# Editing an antibody Fv against a phage GGDEF domain protein

A helix-borne tyrosine, with leucines on either side of it, is the landmark of this site. It belongs to a GGDEF domain-containing protein from an unclassified Caudoviricetes phage, and the binder was an antibody Fv with a heavy chain (HC) and a light chain (LC).

Target, possibly one domain of the protein: MKKLTREELIELVKELSIDWTGAYNRNYKIDLEEYEIVYIDLNDLKEFNDKLGHLEGDVYIQYTVNLIKAHLHPEKDILIRWGGDEFVVISDIAYNLCNTLNIYPELSCGYGKGKTIEEAIVQADSMMYKNKKSKKLRYSKED

Starting Fv: VH: EVQLQQSGAELVKPGASVKLSCTASGFTFTSYAIHWVKQRPEQGLEWIGRIYPGNGDARYDPKFQGKATITADTSSNSAYLQVSSLTSEDTAVYYCARSLFVWAGMDYWGQGTSVTVSS VL: DIQMTQTTSSLSASLGDRVTISCRASQDIYNMLNWYQQKPDGTVKLLIYYAKYLQSGVPSRFSGSGSGTDYSLTISNLEQEDVATYFCQQNVLLPYTFGGGTKLEIK

A model of the two together, with the target as the first chain:
């Protein structure tokens, strides 16, 4: 029986933790002293998706993951799918990344940090919801 | 009917500024980004920048930073492009276009405004 | 900046032909590629978005394909109204950038 080194075990866990979108699933673990994150929620753009008519929900999710990944460093940044429409990015530049990603109408982002990802999410949640509410008001206004 | 109506042709002198308009009708102006695209004679398309009129967020190609200014007025459903310190290289047709989502592209374009910079 | 390359600047074909126009990105653009048609009078229309999805009102003889860095626009059963210049454009990273265009003529 071949024994894997610690580094080999870490790489194997990473490979087994990737879901169909190419993001890590929620069971992916990293042992860091502090997490700086972007907490990301996909905006419900059902009204606008009906205008385009032919996109399936999985295509919308895959498109959005690809949009996020295009802004990430492939070796330093980690993308985790936290729930159905929720993502976490772990990044050394999370605050700046959060501001960058918030320009997209598809995304609502918040920055947070904590000793666990969950603590960082709690901190990020207020900012993420503020941006989500602001985007709803902007896109829902009547003439 | 969706419309992006652009202002008329401009003949301007070097060193001056010009302000072009793009007036939207037939859709909710604050729900879309408005882009500005430049096309020099016999050349391709060049993205200048865009604005989200709903919050006033404007972003530019670095080549146009300081040269171009994009604004919007939600009361008149109009976006504007100001080009300063005009040279012969600014002679072009300028298009406005809208987009809903990043991935959806610029789905409707104005007719273009011709700007000629001449002594 | 992401550079978009259309190596064919001009091409000529006969009515009814099948024509393919190529576009290459300097890096992976994750299928975030659009195709535009500019008629000789200067009017511009979106044909294809997200590499392969046909914009509403565009004839089904237009199709898009590709992934990664290599993309194509195909026009089947070429018609006289298809005389235009065709541009690809990436919309994954600012600044958005266009290919140099491919001018299509009917011989």

All structures were predicted, and every effect comes from comparing modelled interfaces rather than from measurement. Numbering is sequential along each chain, and residues without an HC or LC label are the target's.

At the start, HC CDR-H3 lay among Phe48, Leu52, Tyr63, Pro105 and Glu106, while the LC loops followed the helix from Val59 to His71. Each mutant was made from, and compared with, the best design so far.

## HC Leu100 to Arg

HC Leu100 to Arg was computed to be unfavorable. This CDR-H3 leucine had only grazed Pro105, and the mutant could not be placed confidently. A long, charged side chain may fit poorly beside a nonpolar proline ring.

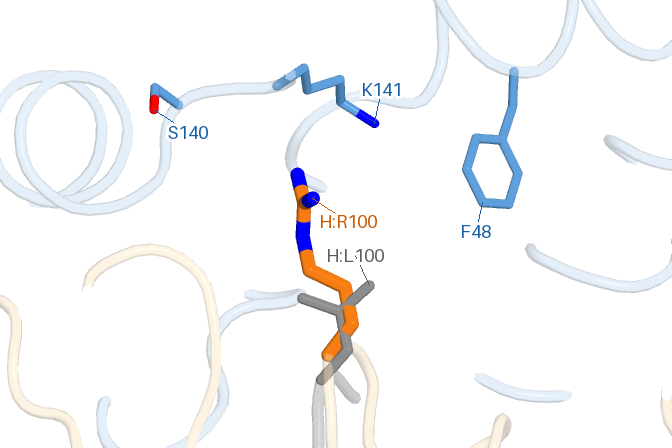
HC Leu100 to Arg near Phe48, Ser140 and Lys141, with the old side chain gray, the new one orange and target residues blue. The close-ups each come from a single predicted structure, whose polar contacts are dashed; some don't hold up in repeat predictions, and the text doesn't count them.

## LC Tyr49 to Asp

The calculation disfavored LC Tyr49 to Asp. The framework tyrosine had brushed Leu52, and no reliable binding geometry emerged with aspartate. A carboxylate offers little to a leucine.

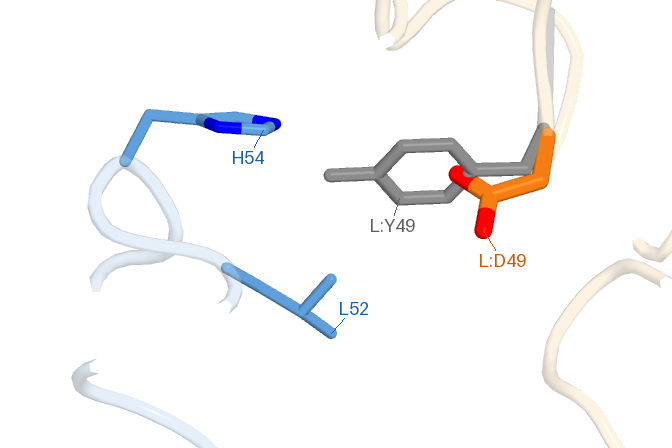
LC Tyr49 to Asp near Leu52 and His54, with the mutant overlaid on the earlier pose.

## LC Tyr49 to Met

LC Tyr49 to Met was inferior by the score, and its placement was also uncertain. Methionine is uncharged, so charge alone cannot explain both results here. The ring may support the neighboring loops, a role its faint contact with Leu52 would not reveal.

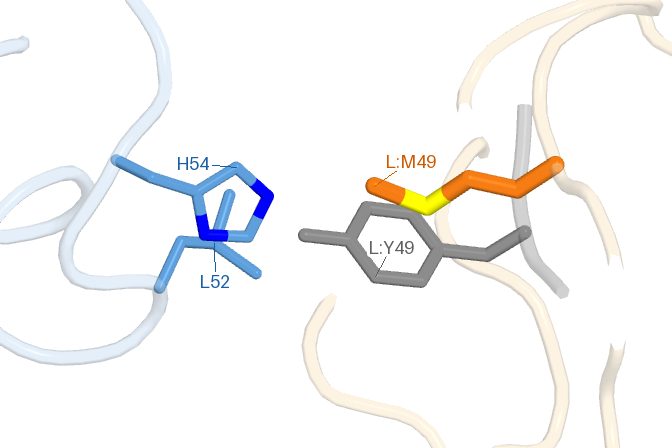
LC Tyr49 to Met beside Leu52 and His54.

## HC Trp103 to Phe

HC Trp103 to Phe made the Fv more likely to bind, by the model, and was carried forward. In CDR-H3, the tryptophan had rested against Leu52, Leu55, Tyr60, Tyr63 and Glu106, with a hydrogen bond to Glu106. Phenylalanine kept only Leu55 and Tyr63, along with the hydrogen bond from its own backbone to Tyr63.

Those losses do not explain the gain. Perhaps the smaller ring let the loop settle more comfortably.

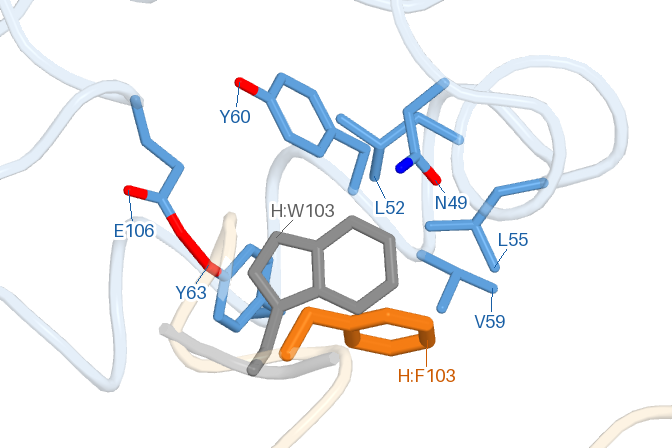
HC Trp103 to Phe among Leu52, Leu55, Tyr60, Tyr63 and Glu106.

## LC Met32 to Phe

LC Met32 to Phe was favored by the calculation and joined HC Phe103 in the best design so far. This CDR-L1 methionine had been touching Asn66 and Leu67, and phenylalanine covered both while also reaching Tyr63. A rigid, flat ring probably fits this helix face better than a flexible chain. The gain came despite the loss of the HC Phe103 backbone hydrogen bond to Tyr63.

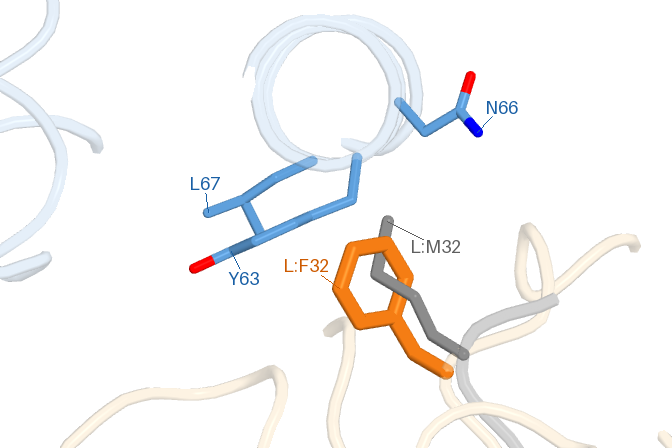
LC Met32 to Phe against Tyr63, Asn66 and Leu67.

## LC Phe32 to Val

With LC Phe32 to Val, the Fv was much less likely to bind, by the model. The ring had spanned Tyr63, Asn66 and Leu67, whereas the valine mutant had no dependable placement. Valine is nonpolar too, but presumably too short to cover that surface.

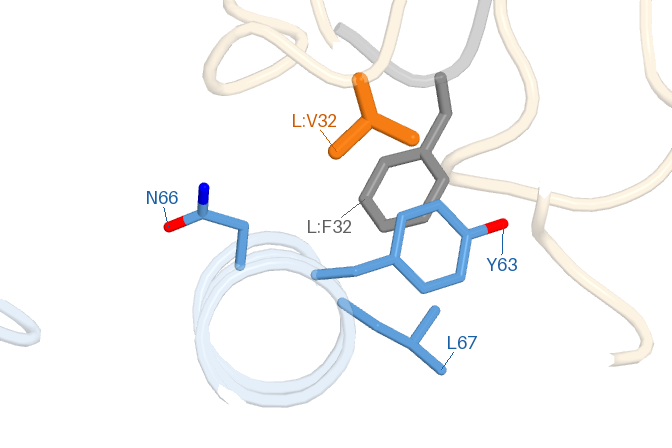
LC Phe32 to Val facing Tyr63, Asn66 and Leu67.

## HC Thr28 to Arg

HC Thr28 to Arg was computed to be about neutral and was not kept. The CDR-H1 threonine had skimmed Lys141 and Asp143 at the target's C-terminus. Arginine lay against Asp143 and hydrogen-bonded to the Ser140 backbone, but a bond to a probably mobile tail may barely repay the water it displaces.

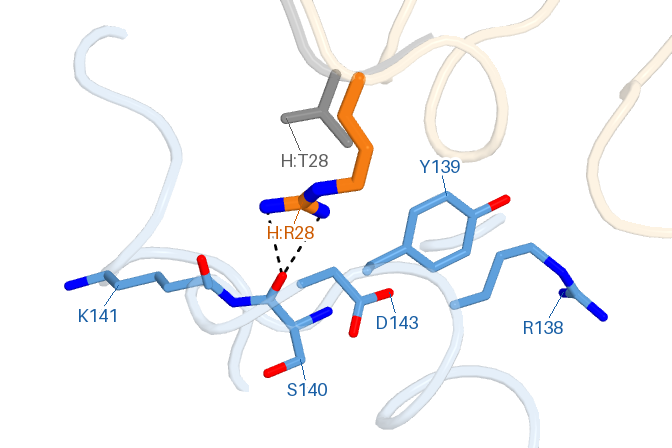
HC Thr28 to Arg near the stretch from Arg138 to Asp143.

## HC Tyr52 to Ser

HC Tyr52 to Ser left the score essentially level and was set aside. The CDR-H2 ring had leaned on Pro105, while serine made no lasting contact. HC Leu100 and HC Phe101 also lost Asn49. Evidently these contacts contributed little at this stage.

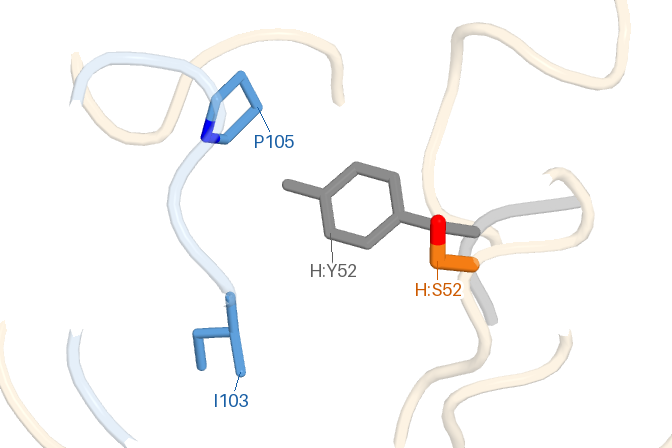
HC Tyr52 to Ser near Ile103 and Pro105.

## HC Ser31 to Thr

The calculation was indifferent to HC Ser31 to Thr, so serine stayed. Both residues sat against Tyr139 from CDR-H1, and the extra methyl group found no new partner.

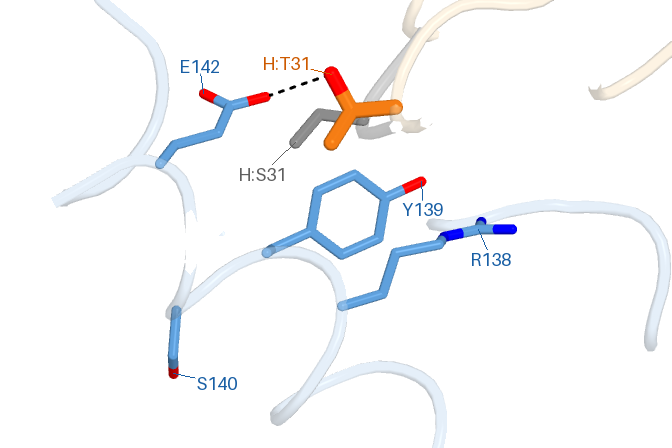
HC Ser31 to Thr beside Arg138, Tyr139, Ser140 and Glu142.

## HC Thr28 to Leu

HC Thr28 to Leu was about as likely to bind, by the model, and was not adopted. Faint contacts with Lys141 and Asp143 gave way to equally faint ones with Arg138, Ser140 and Glu142. Polar, charged and nonpolar side chains had now fared alike, suggesting a permissive position.

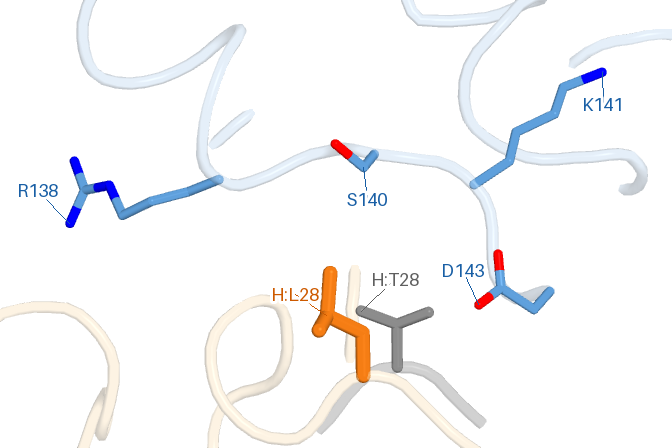
HC Thr28 to Leu near Arg138, Ser140, Lys141 and Asp143.

## HC Tyr32 to Asp

HC Tyr32 to Asp was roughly equivalent by the score, and tyrosine was retained. The CDR-H1 ring had just reached Asn49, and aspartate held no consistent contact. In CDR-H3, HC Leu100 and HC Phe101 left Asn49 and gained Lys51 and Phe48 respectively, while HC Phe103 picked up Val59. These shifts may have offset one another.

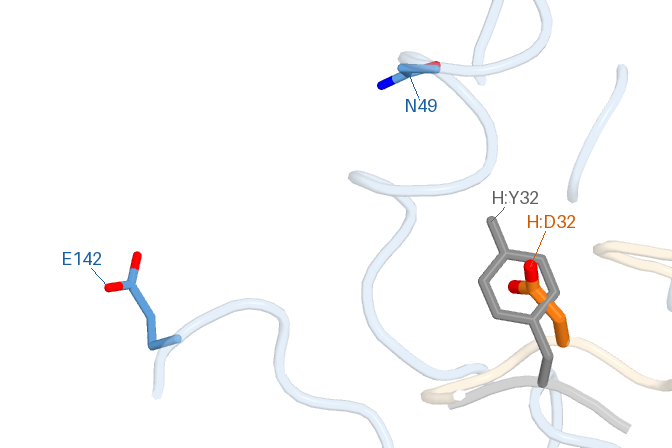
HC Tyr32 to Asp with Asn49 and Glu142.

## LC Tyr30 to Gln

LC Tyr30 to Gln was computed to be strongly unfavorable. From CDR-L1, the tyrosine had stretched over Asn66, Lys69 and Ala70, whereas glutamine merely brushed Asn66. HC Phe101 gained Phe48, which did not compensate. A broad ring probably covers the small alanine and the lysine's aliphatic stem in a way an amide cannot.

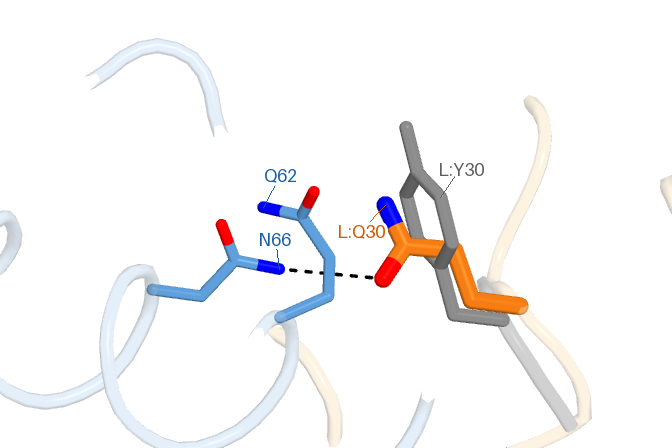
LC Tyr30 to Gln near Gln62 and Asn66, with the old binder overlaid on the new pose.

## LC Phe32 to Lys

The calculation heavily disfavored LC Phe32 to Lys. The ring's fit over Tyr63, Asn66 and Leu67 was replaced by a complex that could not be modelled with confidence. Lysine has reach, but would probably bury a charge without an acidic partner. Together with methionine and valine, this suggests the position needs both size and nonpolar character.

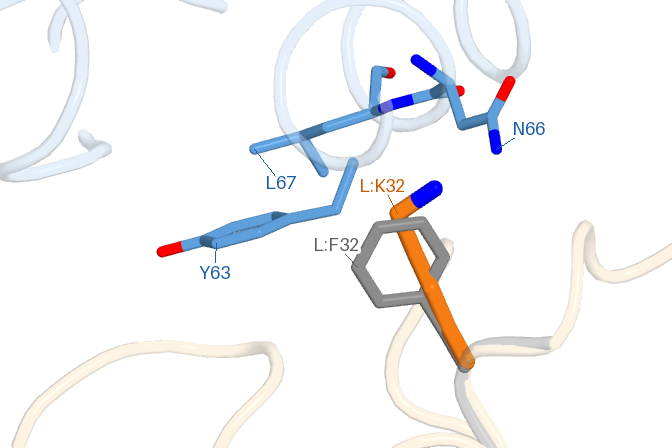
LC Phe32 to Lys near Tyr63, Asn66 and Leu67, with the mutant overlaid on the earlier pose.

## HC Ala104 to Lys

HC Ala104 to Lys was superior by the score and became part of the best design so far. The CDR-H3 alanine had touched Lys51, while lysine lay against Leu52, presumably through its methylene groups. No salt bridge appeared.

Elsewhere, HC Thr28 gained a hydrogen bond to the Glu142 backbone, HC Tyr52 reached Tyr139 and HC Leu100 met Lys51. HC Leu100 and HC Phe101 left Asn49, and the latter also left Leu45. The benefit may therefore owe as much to a reseated HC as to the lysine's own contact.

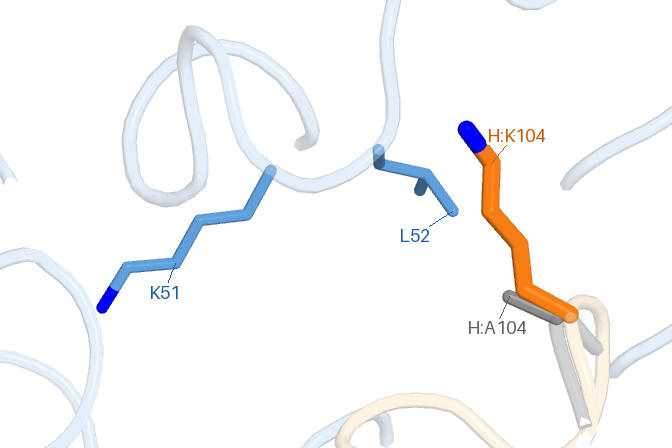
HC Ala104 to Lys beside Lys51 and Leu52.

## LC Tyr50 to Glu

LC Tyr50 to Glu was far inferior by the score. This CDR-L2 tyrosine had pressed against Tyr63 and hydrogen-bonded to Asn66, while glutamate only grazed Tyr63. Across the interface, HC Thr28 and HC Ser31 lost hydrogen bonds to the C-terminal stretch, and added CDR-H3 contacts with Leu45, Asn49 and Tyr104 did not make up the difference. Tyrosine probably suits this spot by supplying a ring and a hydroxyl together.

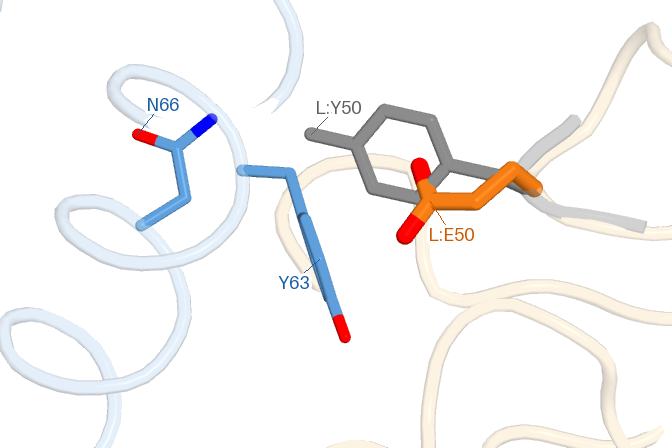
LC Tyr50 to Glu facing Tyr63 and Asn66.

## The resulting design and the site's preferences

The best design overall carried HC Trp103 to Phe, HC Ala104 to Lys and LC Met32 to Phe. The calculation favored it by a wide margin over the start, and its interface was confidently predicted.

Final Fv: VH: EVQLQQSGAELVKPGASVKLSCTASGFTFTSYAIHWVKQRPEQGLEWIGRIYPGNGDARYDPKFQGKATITADTSSNSAYLQVSSLTSEDTAVYYCARSLFVFKGMDYWGQGTSVTVSS VL: DIQMTQTTSSLSASLGDRVTISCRASQDIYNFLNWYQQKPDGTVKLLIYYAKYLQSGVPSRFSGSGSGTDYSLTISNLEQEDVATYFCQQNVLLPYTFGGGTKLEIK

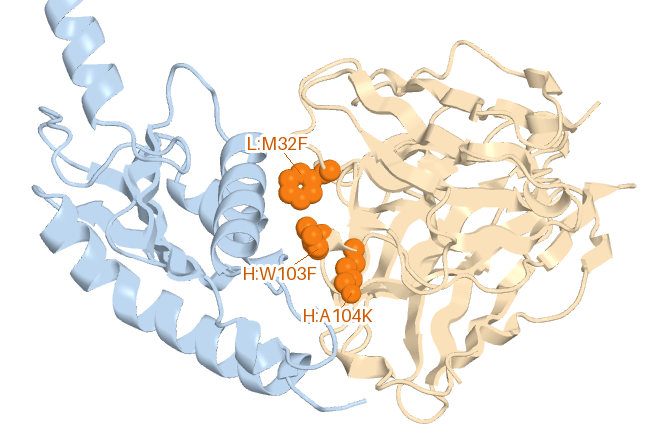
The final complex, with the target pale blue, the binder pale orange and side chains that differ from the start as orange spheres.

Above all, the predictions favor aromatic cover for the helix from Tyr63 to Ala70: LC Tyr30 over Asn66, Lys69 and Ala70, LC Phe32 over Tyr63, Asn66 and Leu67, and LC Tyr50 against Tyr63 with a hydrogen bond to Asn66.

In CDR-H3, they favor phenylalanine over tryptophan at HC 103, among Leu52, Leu55 and Tyr63, and lysine over alanine at HC 104, beside Leu52. HC Phe101 sat among Phe48, Lys51, Leu52, Pro105 and Glu106, and the HC Val102 backbone bonded to Glu106, but neither position was varied.

HC 28, 31, 32 and 52 tolerated the edits tried, although those preceded HC Lys104, and the final model had CDR-H1 hydrogen-bonding to the C-terminal stretch. The predictions argue against arginine at HC 100, against replacing LC Tyr49 despite its slight contact, and most strongly against trading the helix-facing LC rings for short, polar or charged side chains.